Designing a minibinder against a surface-adhesin protein E-like domain

The target, a surface-adhesin protein E-like domain-containing protein from Pseudomonadota, posed a problem of mixed chemistry. Its binding site was a spread of strands bearing aromatic and aliphatic side chains, interspersed with polar groups and bordered by charges of both signs. A binder had to cover the greasy parts without leaving buried polar groups unpaired.

Target sequence: MYKMRVLTLKKYVFGLLMLAIAPANAEYQSYGISEQIDYLLIPKTHIWRDNPRMWTIKQYLDSGSKFSLVYALQEADCDRNKLRYRSQTWVIRNDSEEDQLLTDTSVKKWRNLKSESFEEILHTFLCTYVQEKEDE

Starting binder, 77 residues: MVFRFFSDGGNPFFNSGGDVTPEIEYRVFSHRYRVLVEEIRSGDSSPEERRERLEEIKELLEILKELRREIERRRRQ

The two are predicted to dock like this:
Amino acid sequence: MYKMRVLTLKKYVFGLLMLAIAPANAEYQSYGISEQIDYLLIPKTHIWRDNPRMWTIKQYLDSGSKFSLVYALQEADCDRNKLRYRSQTWVIRNDSEEDQLLTDTSVKKWRNLKSESFEEILHTFLCTYVQEKEDE
Amino acid sequence: MVFRFFSDGGNPFFNSGGDVTPEIEYRVFSHRYRVLVEEIRSGDSSPEERRERLEEIKELLEILKELRREIERRRRQ
């Protein structure tokens, strides 16, 4: 019931405009911030295969960090509540030149989710995301 | 405070953190694409790994196509 009231009033989009600006057409969505790292997901890259996959980004907010960004292709096992990396690319800060890129293409082992963690949020997103194609 | 939702840093007065832009993403995914192509060419992959890499390349090409369109769109504005 409470959800229905909020939804019914969405025409008056004061707060919802702020939310709508961030997620729907956004190239990135934050799913957590900790220790000066913003954990982002890229919904447009979500793909249903045998297991769902999507690209994520760790954005290092501390300019003193070795990395500025880490891109990762992450995959969820929705039946067993596990995640794994399929690929990672590090963007390494270089004060005097263009940032260096380093890529690992090895598929890592499945890992368990820690309770009440950003990994749990990511896993839920991966396993429940519904394409919004406007579609047809 | 970064306002990512303002069309990805279209406002020059905000320090958006700027690190995540269509240009850097294109560079990252292009790099990834080249690494995968080289791994396939090296011949070190099993048949299963090769198939997986080819599928990933297909996905990357779609992402790169979309990113190129976005970069072009922003240049025209």

The starting design met the site mainly with its second and third helices and the loop before the second. Each round applied one or more substitutions to the binder and compared the result with the running best. All structures and outcomes here were computed rather than measured, and real binding may differ.

Round 1. Glu55Tyr left predicted binding about the same. On the binder's third helix, Glu55 had formed a salt bridge with target Arg49, whereas the tyrosine lay against that arginine and target Ile47. Binder Glu59 also lost its bridge to the arginine. New packing may have offset the lost charge pairing, and the starting design remained the running best.

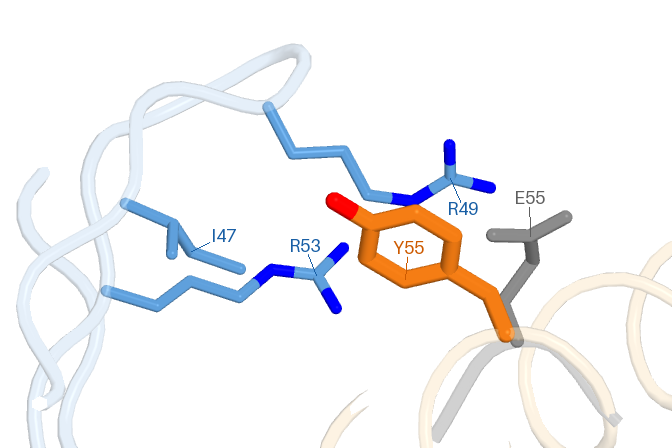
Glu55Tyr near target Ile47, Arg49 and Arg53, with the old side chain gray, the new one orange and target residues blue. Here and below, any dashes link polar atoms that lie close in one sampled model; the text counts only contacts that most of the models share.

Round 2. Glu25Ser gave a predicted gain. This second-helix position faced target Tyr28 and Tyr71, and serine kept the glutamate's hydrogen bonds to both, although it no longer pressed against Tyr28. A small neutral hydroxyl probably satisfied the tyrosines without the cost of burying a charge among aromatic rings. The binder settled into a different position, and this variant became the running best.

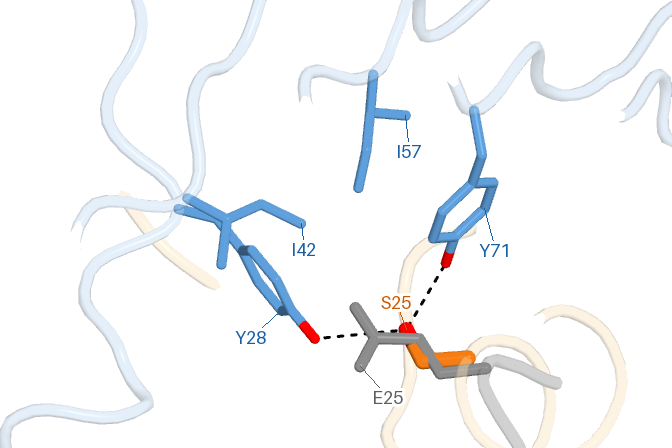
Glu25Ser among target Tyr28, Ile42, Ile57 and Tyr71.

Round 3. Gly18Gln + Arg27Ile + Glu39Met + Glu55Arg was predicted to destabilize the complex. Binder Arg27 had made a salt bridge with target Glu98 and a hydrogen bond to the backbone of target Asp99, neither possible for isoleucine. Met39 gave up a hydrogen bond to target Thr105, Arg55 put a positive charge beside target Arg49, and Gln18 added little. Any of these polar losses could have contributed, and the variant was dropped.

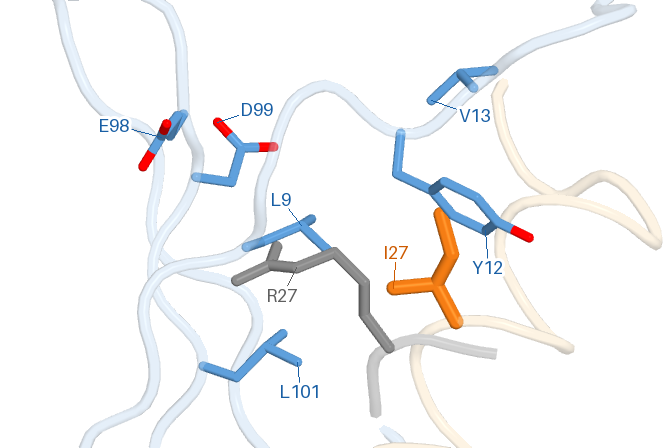
Arg27Ile near target Glu98, Asp99 and Leu101.

Round 4. Ser7Asn made no appreciable difference to predicted binding. Neither side chain at this first-helix position kept a lasting contact with the target, so the neutral result was unsurprising. The running best stood.

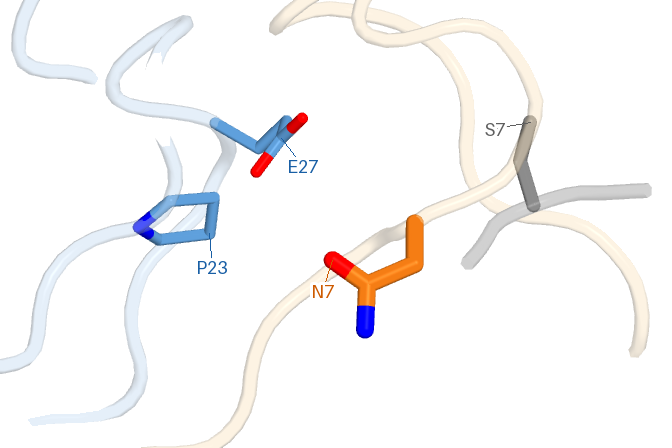
Ser7Asn near target Pro23 and Glu27, with the old binder overlaid on the new pose.

Round 5. Ser7Asn + Val20Leu + Pro22Asn + Glu59Asp was predicted to stabilize the complex. In the binder's loop, Leu20 kept valine's hydrophobic contacts with target Tyr28, Ile57 and Leu69 and added a backbone hydrogen bond to target Gln59. Early in the second helix, Asn22 hydrogen-bonded to target Glu27 and Tyr28, where proline had been idle. Asp59 preserved the bridge to target Arg49, and binder Asp19 came to rest against target Ser68. Since Ser7Asn alone had been neutral, the new hydrogen bonds were a plausible cause, though neither was tested separately. All four substitutions were carried forward.

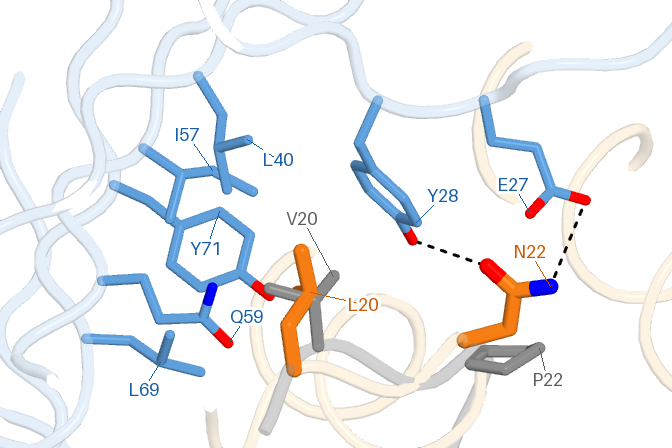
Val20Leu and Pro22Asn beside target Glu27, Tyr28, Ile57, Gln59 and Leu69.

Round 6. Asp19Gln + Leu20Asn + Arg27Thr + Glu70Met brought a predicted loss. Binder positions 19 and 20 both came away from the target, giving up a salt bridge to its Arg93, backbone bonds to its Gln59 and the leucine's hydrophobic contacts. Thr27 could not replace the arginine's pairing with target Glu98. Met70 removed a like-charge approach to target Glu27, and binder Asn11 and Phe13 found new contacts, but these apparently did not compensate. The set was discarded.

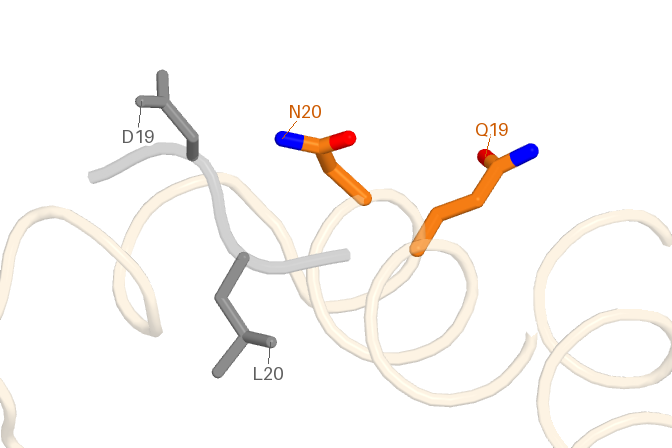
Leu20Asn and Asp19Gln, with the old binder overlaid on the new pose and no target residue near enough to draw.

Round 7. Gly18His + Asp19Trp + Ser25Phe + His31Trp produced a large predicted loss. The binder could no longer be placed reliably, so its new contacts were unknown. Phenylalanine lacked the hydroxyl that had bonded to target Tyr28 and Tyr71, while the tryptophans replaced partners of target Arg93 and Thr103. Crowding by four larger side chains was a reasonable guess, and none was kept.

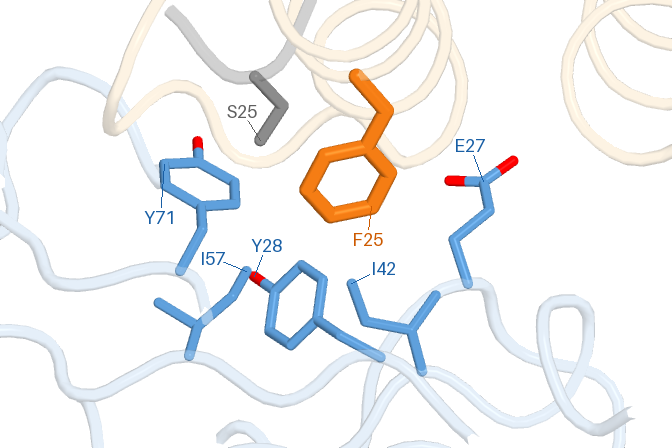
Ser25Phe amid target Tyr28, Ile42, Ile57 and Tyr71.

Round 8. Phe5Leu + Glu39Phe + Arg53Phe + Leu67Phe came out about level in predicted binding. On the third helix, Phe67 reached target Tyr28 and Ile42, improving on leucine's glancing contact. However, Phe39 could not hydrogen-bond to target Thr105, and binder residues 19 and 20 lost their backbone bonds to target Gln59. Leu5 and Phe53 stayed clear of the target. Gains and losses may have cancelled, and the running best was unchanged.

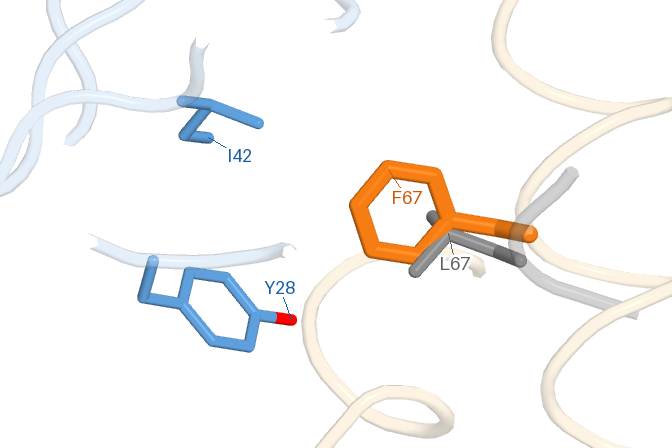
Leu67Phe next to target Tyr28 and Ile42.

Round 9. Phe3His + Asp19Glu + Ser25Asp + Glu52Asp was predicted to destabilize the complex greatly. Binder Asp25 still hydrogen-bonded to target Tyr28 and Tyr71, but it returned a charge to that aromatic patch. Glu19 lost aspartate's contacts, including the bridge to target Arg93, and binder Leu20 lost its bond to target Gln59. Asp52 kept the bridges to target Arg53 and Arg86, and His3 made no contact. Charge burial and a loosened loop were the likeliest causes, so even chemically conservative swaps may have been costly. The variant was set aside.

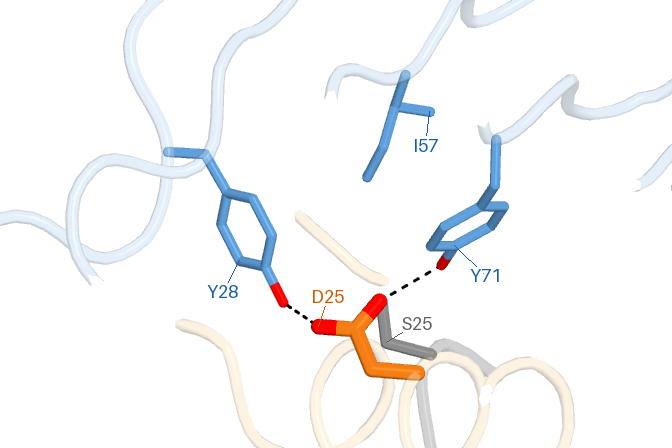
Ser25Asp with target Tyr28, Ile57 and Tyr71.

Round 10. Leu20Gln + Ser25Pro + Phe29Glu + Arg32Lys led to a large predicted loss and was not retained. No dependable bound arrangement emerged. Binder Phe29 had nestled against target Ile42, Trp55 and Tyr71, a poor environment for glutamate, and glutamine likewise made hydrophobic position 20 polar. Proline removed the hydroxyl at 25 and may have strained the helix, while lysine replaced an arginine bonded to target Ser87. The individual effects could not be separated.

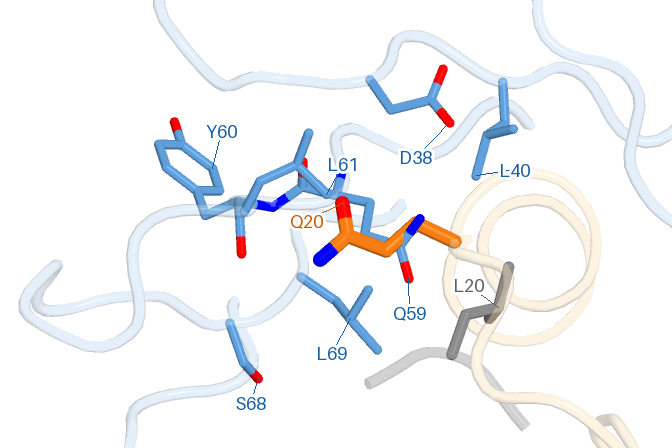
Leu20Gln near target Leu40, Gln59, Ser68 and Leu69, with the variant overlaid on the earlier pose.

Round 11. Ser25Ala was predicted to destabilize the complex. Alanine still touched target Tyr71 but could not hydrogen-bond to it or to target Tyr28. The binder also moved, breaking the bonds from its residues 19 and 20 to target Gln59 and from its Asn22 to target Tyr28. Because only a hydroxyl had been removed, smallness alone was evidently insufficient, and serine probably helped align the neighboring contacts. Ser25 stayed.

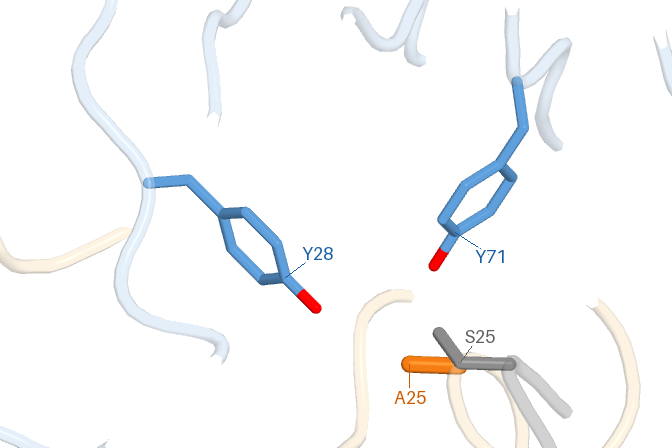
Ser25Ala facing target Tyr28 and Tyr71.

Round 12. Asn7Asp + Gly9Val + Val28Pro + Glu55Val resulted in a large predicted loss. The binder's placement became too uncertain to read contacts from. Its Val28 had sat against target Tyr71 and Thr89, while the other three positions had made little or no contact. A helix-disrupting proline there was the natural suspect, although losing a flexible loop glycine could also have mattered. The running best was kept.

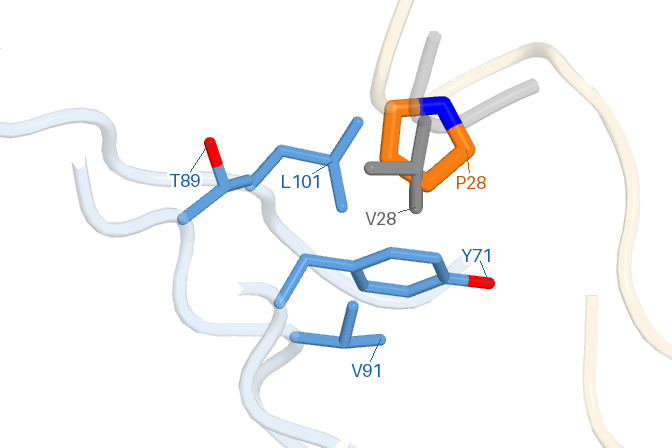
Val28Pro near target Tyr71, Thr89, Val91 and Leu101.

Round 13. Val28Asn + Glu62Asp + Glu66Arg + Leu67Gln was predicted to destabilize the complex severely. Again the binder found no convincing position. Its residues 62 and 66 had been clear of the target, and Leu67 had only brushed target Tyr28. Suspicion therefore fell on the polar amide replacing valine against target Tyr71 and Thr89, though changes within the third helix could not be excluded. Nothing was carried forward.

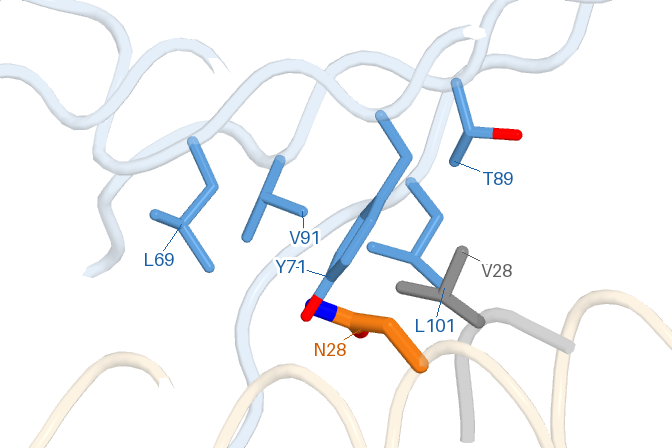
Val28Asn near target Leu69, Tyr71, Thr89, Val91 and Leu101.

Round 14. Val2Ile + Phe5Trp + Arg32Val + Glu55Leu yielded a predicted gain. On the second helix, Val32 kept contact with target Trp55 but gave up arginine's hydrogen bond to target Ser87. Leu55 lay against target Arg49, which the glutamate had by then only grazed. As the binder repositioned, its Leu36 met target Thr105 and its Arg53 bonded to the backbone of target Arg86, while its Glu52 lost the bridge to that residue. A compact nonpolar group may have suited the target tryptophan better, but Ile2 and Trp5, though out of contact, could have acted through the binder's fold. This design became the running best.

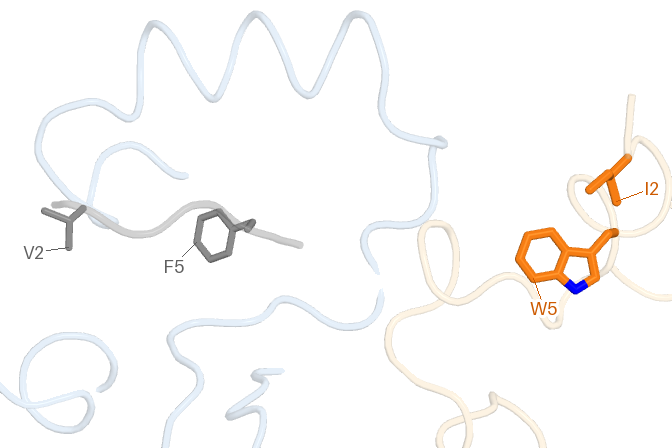
Phe5Trp and Val2Ile, with the old binder overlaid on the new pose and no target residue near enough to draw.

Round 15. Asp19Trp + Leu20Ile + Val28Phe + His31Tyr gave a predicted loss. Binder Phe28 reached target Trp55, and Tyr31 spread over target Thr89, Leu101 and Thr103, but polar interactions disappeared. These included position 19's bridge to target Arg93, position 20's bond to target Gln59, histidine's bond to target Thr103, and binder Arg27's links to target Glu98 and Asp99. Extra aromatic contact apparently failed to repay them, and the set was dropped.

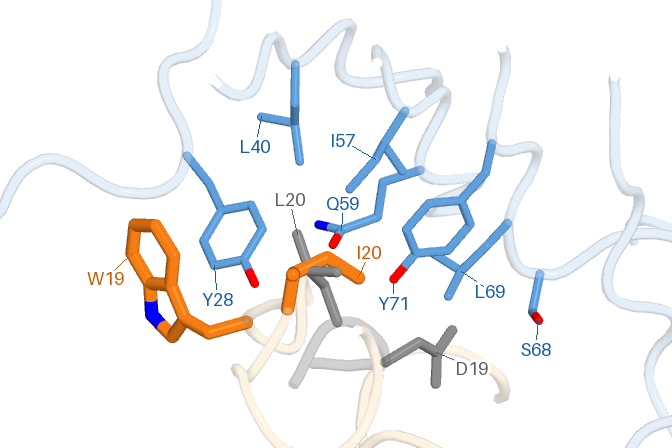
Leu20Ile and Asp19Trp near target Tyr28, Ile57, Gln59, Ser68 and Leu69.

Round 16. Met1Ser + Arg53Lys + Leu55Glu + Arg74Glu left predicted binding essentially unchanged. Binder Lys53 lost arginine's bonds to the backbone of target Arg86 and Thr105, but binder Glu52 and Glu56 gained bridges to target Arg86 and Arg53, respectively. Glu55 rested against target Arg49 as leucine had, and Ser1 and Glu74 made no contact. This charged edge seemed to accept alternative pairings, and Leu55 appeared dispensable. The running best was not replaced.

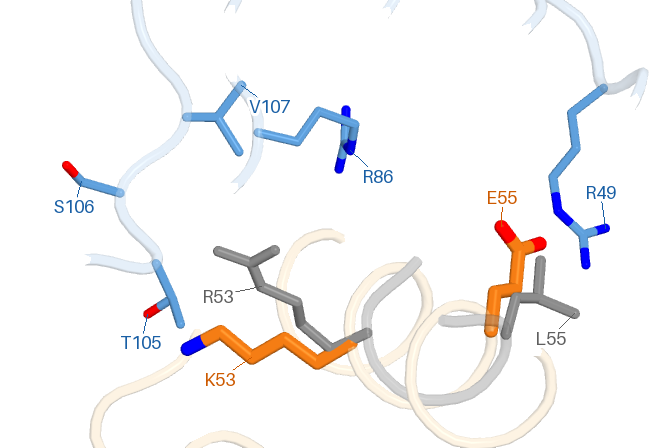
Arg53Lys and Leu55Glu near target Arg49, Arg86 and Thr105.

Round 17. Phe14Trp + Ser16Arg + Gly17Ser + Val28Phe caused a large predicted loss. None of the new loop residues held onto the target, and binder Ser16's backbone bond to target Gln59 was gone. Phe28 again reached target Trp55, but binder Asp19, Leu20 and Ser25 lost their packing against target Ser68, Leu69 and Tyr71, respectively. The larger ring may have wedged the surfaces apart, or the loop may have changed shape. The variant was discarded.

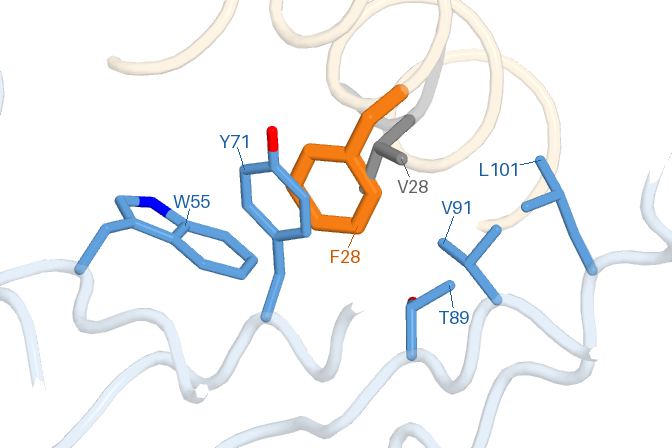
Val28Phe among target Trp55, Tyr71, Thr89, Val91 and Leu101.

The best design overall came from round 14 and carried Val2Ile + Phe5Trp + Ser7Asn + Val20Leu + Pro22Asn + Glu25Ser + Arg32Val + Glu55Leu + Glu59Asp. It showed a large predicted gain over the start, with a confidently modelled interface.

Final binder: MIFRWFNDGGNPFFNSGGDLTNEISYRVFSHVYRVLVEEIRSGDSSPEERRERLLEIKDLLEILKELRREIERRRRQ

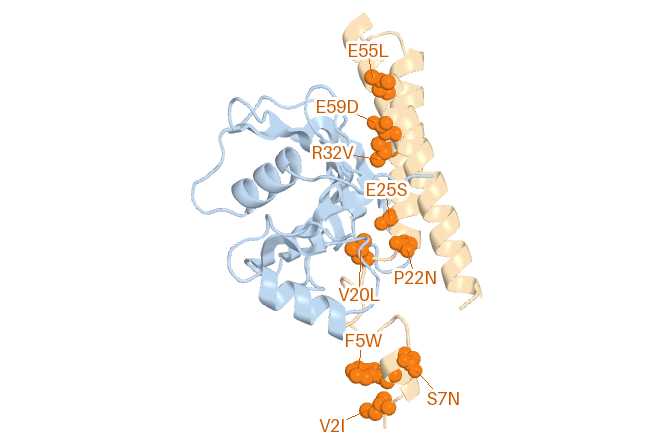
The whole final complex, with the target pale blue, the binder pale orange and side chains that differ from the start as orange spheres.

Taken together, the predictions favored a nonpolar center located by well-placed polar groups. The clearest preference, supported by single substitutions, was for a small neutral hydroxyl at binder position 25, bonding to target Tyr28 and Tyr71. Evidence elsewhere came mostly from combined changes. It favored leucine at 20 against target Tyr28, Ile57 and Leu69, compact nonpolar residues at 28 and 32, and phenylalanine at 29, these last three covering target Tyr71 and Trp55.

Around that center, the favored binder had Asp19 pairing with target Arg93, Asn22 bonding to target Glu27 and Tyr28, Arg27 pairing with target Glu98, His31 bonding to target Thr103, and an acid at 59 facing target Arg49. Its loop backbone stayed within bonding distance of target Gln59, while binder positions 53 and 55 were more forgiving. The predictions argued against charge or bulk at 25, polar side chains at 20, 28 or 29, proline at 25 or 28, and larger aromatics that added contact at the expense of the surrounding hydrogen bonds and salt bridges.